Target, a bleomycin resistance protein from Deinococcus: MTTDNLSHVPVTEWAPLVPELTVSDLARSLDIYTRLFGFTLNYTRPGFAYLSLGRVQWMLEQAQADGGWQTGPLERPFGRGINFQMVVPDLDALHDRLVDAGYRLFRPLSSETYMEGDTPHTQRQVLVQDPDGYLLRFTD

Starting nanobody (VHH): EVQLVESGGGLVQAGGSLRLSCVASGITLKNNLMAWYRQPPGNERDWVATIVEDSLFYADSVKGRFTVSRDNAKNTLYLQMNSLEPEDTATYYCWDNKNRIWGQGTLVTVSS

This is the structural model for those sequences.
């Protein structure tokens, strides 16, 4: 299956949860999210971008001088106390892009096993911080 | 003072081509997130194309027909519009995200 067709299809239904992250520099964030993290830019408005990666839907909003909807002052790393786990279409390709670009990893690609009752589940993951420090956990 | 000035609009027959320019003064466009938007008569501004660094993005309605590019030496953003359709009729605006400014717009009219 080619992802080109999926990556260029308009979003016809919003996901049940779509995070919107306030970012300090939308140009930098958009570059990193699309080129390195592999997101597709679905549409944009001044100061705002709607992105997707597989089934993940995401919003980035440029920080505004008047604070917008910010609940308090933002200090780096942004998004303290949270991480975003995302199942991505091709974790190896994403990991290779990050390494080739020299992008700092919060945690390297690793396999983690967790138990659901007596049933083991193994999940690969790689963790990065985006340009503002939001913690992303890419899995497959 | 930062200013964006669009030019190159006009009347064109369906199937034709136009190249729009957006010249910046008071800033450099290099590496900036820059975009083209268009406002059809009586409607809201719609996204057309975006360039950030060397990456190019297009709205589905123009993909394959329009090309955005930047000439750093001339401090100019371009929109090459091919295979124009009457639905492309609009005032076209360029946007610089870093400075949060619009140009004044250039009108494109595509006749049947």
């Amino acid at each position: 299956m080619t992802t080109d067709n999926l990556s260029h299809v308009p979003v016809t239904e919003w996901a049940p949860l779509v995070p919107e992250l306030t970012v300090s520099d939308l140009a930098r964030s958009l570059d990193i999210y699309t080129r390195l993290f592999g997101f597709t830019l679905n549409y944009t408005r001044p100061g705002f971008a709607y992105l997707s990666l597989g089934r993940v839907q995401w919003m980035l909003e440029q920080a505004q001088a008047d604070g917008g909807w910010q609940t308090g002052p933002l200090e780096r790393p942004f998004g303290r106390g949270i991480n975003f786990q995302m199942v991505v279409p091709d974790l190896d390709a994403l990991h290779d892009r990050l390494v080739d670009a020299g992008y700092r990893l919060f945690r390297p690609l690793s396999s983690e096993t967790y138990m659901e009752g007596d049933t083991p589940h193994t999940q690969r993951q790689v963790l990065v911080q985006d340009p503002d420090g939001y913690l992303l956990r890419f899995t497959d | 003072e930062v200013q964006l000035v669009e030019s190159g609009g006009g009347l064109v027959q369906a199937g034709g081509s136009l190249r729009l320019s957006c010249v910046a003064s008071g800033i450099t466009l290099k590496n900036n997130l820059m975009a083209w938007y268009r406002q059809p008569p009586g409607n809201e501004r719609d996204w057309v194309a975006t360039i950030v660094e060397d990456s190019l993005f297009y709205a589905d309605s123009v993909k394959g027909r329009f090309t955005v590019s930047r000439d750093n030496a001339k401090n100019t953003l371009y929109l090459q519009m091919n295979s124009l359709e009457p639905e492309d009729t609009a005032t076209y605006y360029c946007w610089d995200n870093k400075n949060r400014i619009w140009g004044q717009g250039t009108l494109v009219t595509v006749s049947s």

The site on the target combined a helical face (L26, A27, L30, D31, T34, R35), strand residues L41 to R45 and Q62, and loop residues P10, P46 and G47. The nanobody met it with its three CDR loops and framework residues including Y37, W47 and W102. Numbering runs sequentially along each chain, with no antibody scheme. All structures and binding outcomes here were computed, and none came from an experiment.

The starting nanobody was the initial baseline, and substitutions always refer to the binder. In L33I+W95K, the CDR1 leucine had rested on target L26 and A27, and the CDR3 tryptophan on target P46. The pair was expected to hurt binding greatly. No reliable binding mode emerged. Reshaping one hydrophobic contact or putting a charge into the other could have been responsible.

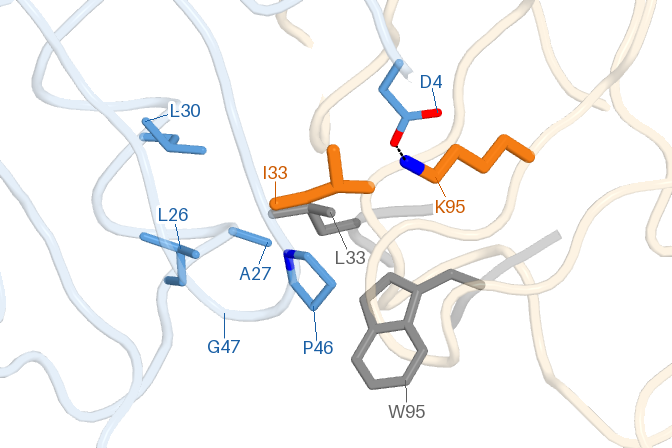
L33I+W95K near target L26, A27 and P46, with old side chains gray, new ones orange and target residues blue. The close-ups each come from a single predicted structure, whose polar contacts are dashed; the discussion ignores those that don't recur across predictions.

S55L+F57Y changed two CDR2 residues: S55 had grazed target D31, while F57 lay against target T34 and L41. This mutant was also expected to hurt badly. Its placement was uncertain, and the pair alone could not show which substitution mattered.

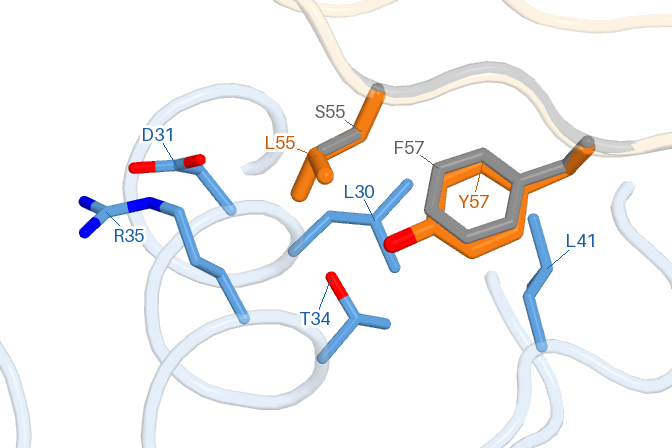
S55L+F57Y laid onto the baseline pose, near target D31, T34 and L41.

F57Y alone added a hydroxyl to the ring that covered target T34 and L41. A large loss was expected. The model found no convincing pose, so this substitution was enough to do damage without S55L. The hydroxyl may have crowded a snug, largely nonpolar contact.

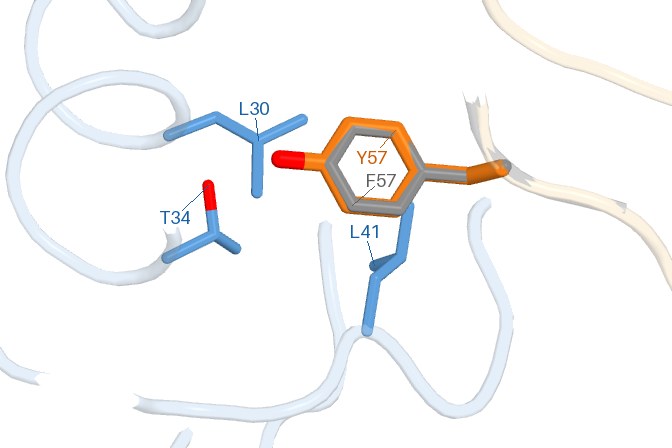
F57Y laid onto the baseline pose, beside target L30, T34 and L41.

F57Q exchanged the same ring for a flexible amide. It was expected to hurt severely, and the complex again could not be placed reliably. Glutamine presumably offered target L41 too little hydrophobic surface.

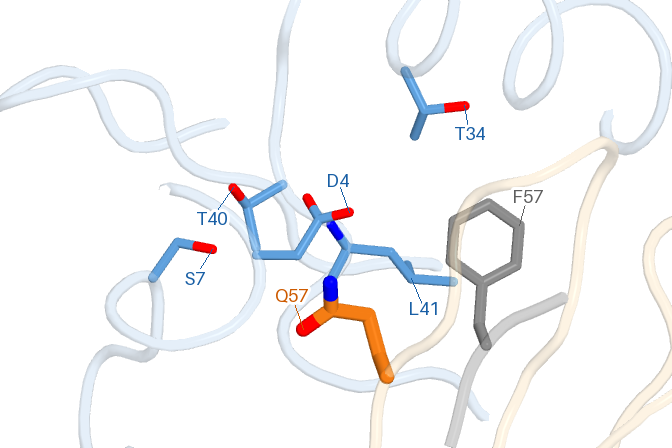
F57Q with target T34, T40 and L41.

N97Y+R100H altered two CDR3 residues that hydrogen-bonded to the target's backbone, N97 at G47 and R100 at A63. Together they were expected to hurt considerably. With no dependable pose, the loss of those bonds was a plausible cause, but neither substitution could be singled out.

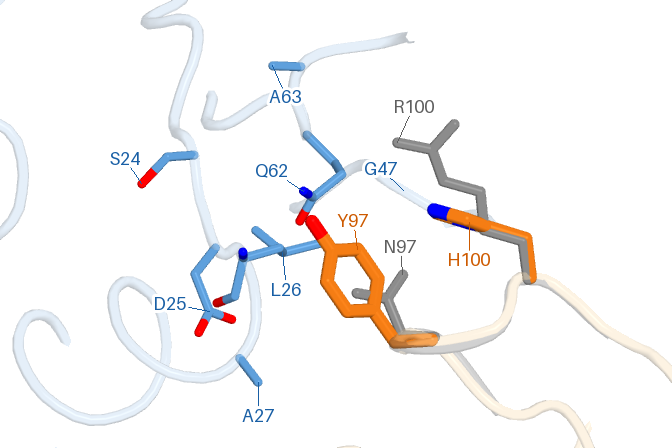
N97Y+R100H laid onto the baseline pose, near target G47, Q62 and A63.

L33V shortened the side chain that touched target L26 and A27. The expected effect was to hurt binding sharply. No settled arrangement was found, perhaps because valine could not reach the helix as leucine had.

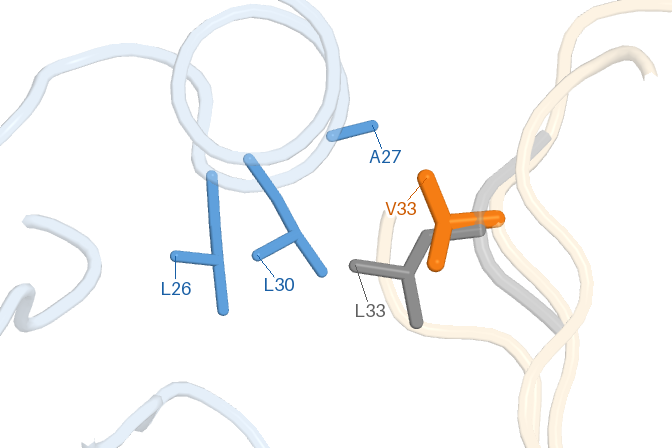
L33V laid onto the baseline pose, facing target L26, A27 and L30.

L33I kept the size of that residue against target L26 and A27 but moved its branch point. It too was expected to hurt greatly, leaving the pose unresolved. Isoleucine and valine both branch next to the backbone, which suggested that leucine's shape mattered as well as its hydrophobicity.

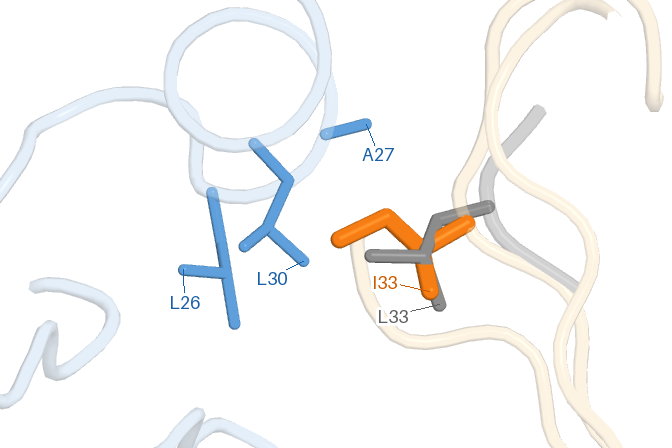
L33I facing target L26, A27 and L30.

S55Y put a large aromatic group where serine had only brushed target D31. It was expected to hurt heavily. The mutant lacked a trustworthy pose, and the faint original contact did little to explain why.

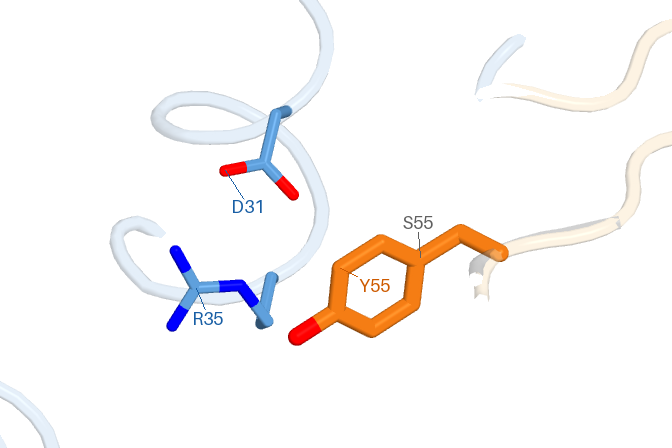
S55Y laid onto the baseline pose, near target D31 and R35.

S55T added just a methyl group to that serine near target D31. Even this was expected to hurt a great deal, with no clear docking position. Serine may have been needed for the shape of the CDR2 turn, where extra bulk could be costly.

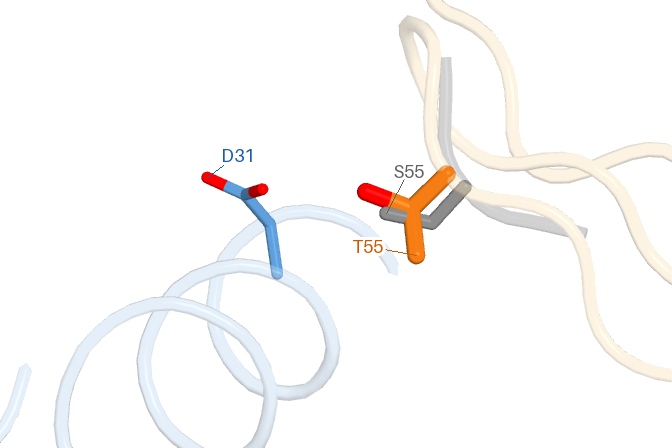
S55T near target D31.

T50D+S55Q replaced two CDR2 residues in light contact with the target, T50 at T44 and S55 at D31. The combination was expected to hurt badly. No credible complex resulted. Burying a carboxylate could have contributed, but replacing S55 had already been costly on its own.

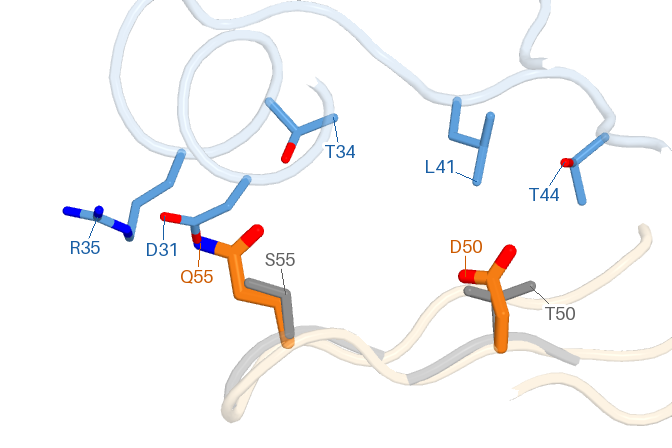
T50D+S55Q laid onto the baseline pose, near target D31, L41 and T44.

T28I+E53R joined a CDR1 position without steady target contact to a CDR2 glutamate that pressed against the like-charged target D31. This mutant was expected to help greatly and became the baseline. R53 formed a salt bridge with D31, although it also lay near the positive target R35, while I28 still made no lasting contact. Turning repulsion into attraction was the likeliest explanation, but the two substitutions were not tested separately.

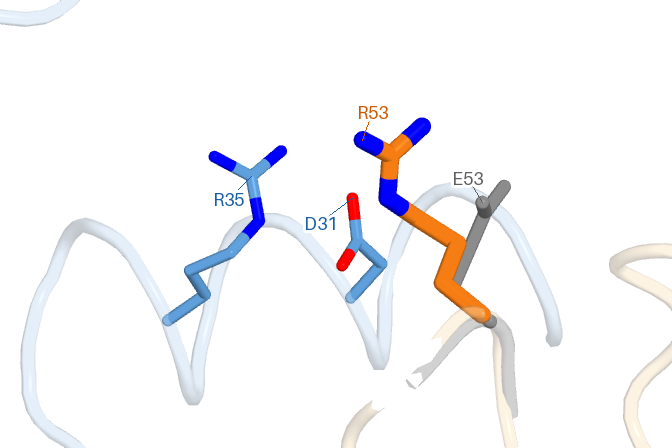
E53R beside target D31 and R35.

R53Q, made on this new baseline, neutralized the residue paired with target D31. It was expected to hurt severely. The pose became unreliable even with I28 retained, so position 53 mattered, and merely avoiding a negative charge there seemed insufficient.

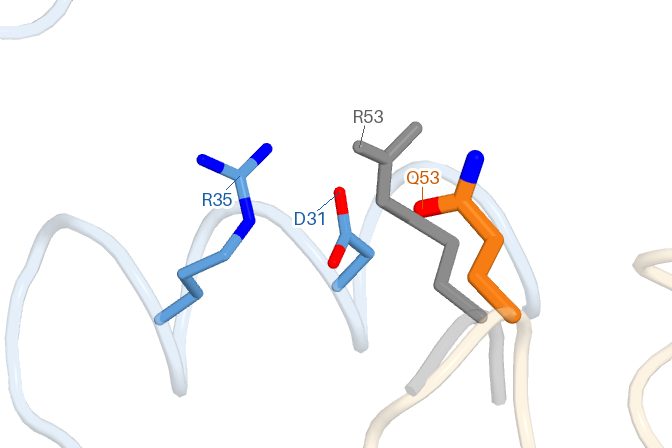
R53Q beside target D31 and R35.

R53H replaced the same salt-bridging arginine with an imidazole ring. Binding was expected to stay about the same, and R53 was kept. H53 lay against target D31 with neither the salt bridge nor the like-charge approach to R35. Binder Y37 gained contact with target T44, and binder N97 recovered its hydrogen bond to target G47. The salt bridge thus appeared dispensable when other contacts compensated, though why histidine managed this and glutamine did not remained unclear.

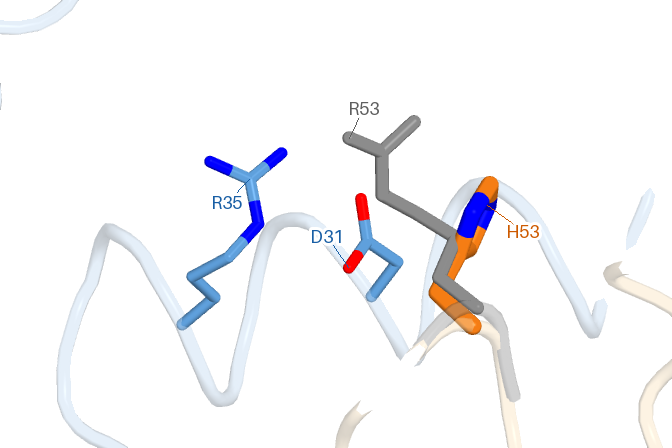
R53H beside target D31 and R35.

N97E changed a CDR3 residue that, in this baseline, only skimmed target L26, A27, G47 and Q62. The substitution was expected to help and was carried into the baseline. E97 hydrogen-bonded to the backbone of G47, and binder R53 gained packing against target R35. The longer side chain probably brought a hydrogen-bond acceptor within easier reach of the loop.

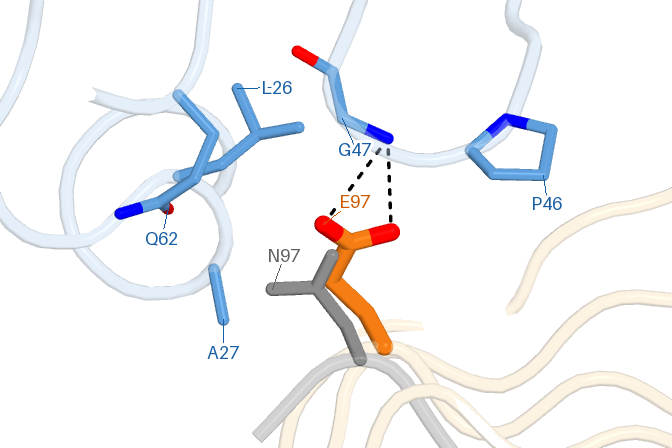
N97E among target L26, A27, G47 and Q62.

F57T put a small polar residue in place of the ring on target T34 and L41. A large loss was expected here. T57 kept L41 but lost T34, binder W47 lost target L41, and binder V52 shifted from target L30 and D31 to A27. The phenyl ring seemed to support the packing of its neighbors as well as its own.

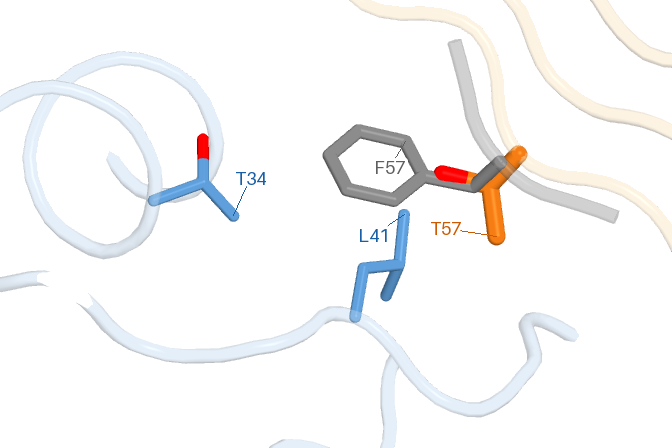
F57T with target T34 and L41.

E97L swapped the carboxylate bonded to target G47 for a hydrophobic side chain. It was expected to hurt markedly. L97 touched target L26 instead, while binder L33 and V52 lost target L30, binder T50 lost target L41, and V52 picked up target A27. The new nonpolar contact apparently could not replace a polar anchor that helped position the nanobody.

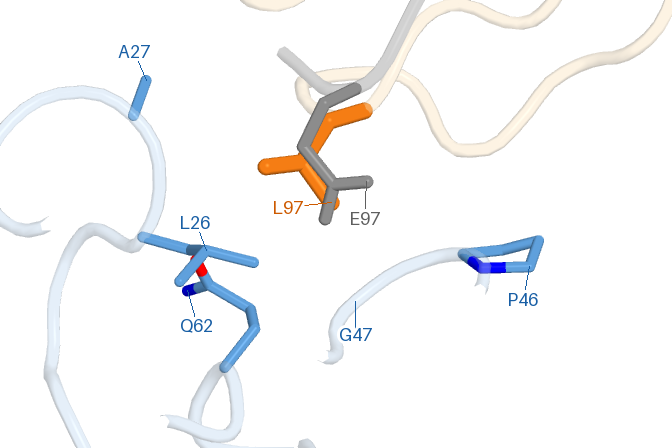
E97L among target L26, A27, G47 and Q62.

W95I reduced the CDR3 side chain lying on target P46. It was expected to hurt, though less than the other losses. I95 still touched P46, but binder E97 traded its hydrogen bond with target G47 for one with T44, and binder Y37 bonded to both the side chain and backbone of T44. These new bonds did not make up the difference, possibly because a broad aromatic face suited proline better.

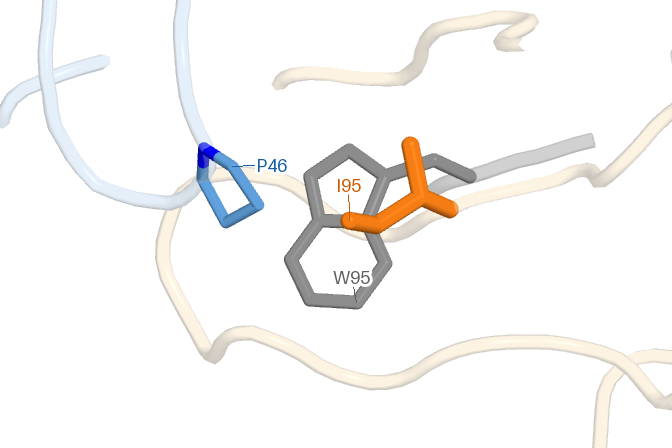
W95I against target P46.

The best design carried T28I+E53R+N97E and was predicted to bind far better than the start, with a confidently modelled interface.

Final nanobody: EVQLVESGGGLVQAGGSLRLSCVASGIILKNNLMAWYRQPPGNERDWVATIVRDSLFYADSVKGRFTVSRDNAKNTLYLQMNSLEPEDTATYYCWDEKNRIWGQGTLVTVSS

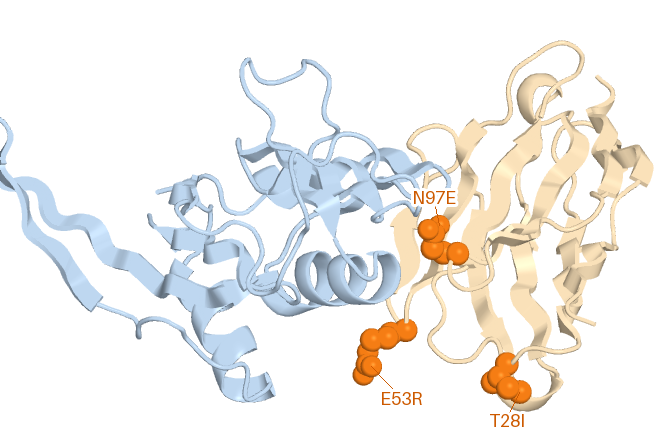
The final complex, with the target pale blue, the binder pale orange and side chains that differ from the start as orange spheres.

For this target, the predictions favored closely fitted hydrophobic contacts: binder L33 on target L26, A27 and L30, binder F57 on target T34 and L41, and binder W95 on target P46. Binder Y37, W47, T50, V52 and W102 completed that surface, although none was varied alone. Among polar contacts, they favored arginine or histidine at binder position 53, facing target D31, and glutamate at 97, reaching the backbone of target G47. They argued against isoleucine or valine at 33, glutamine and probably glutamate at 53, added bulk at S55, polar replacements for F57, isoleucine at 95 and leucine at 97.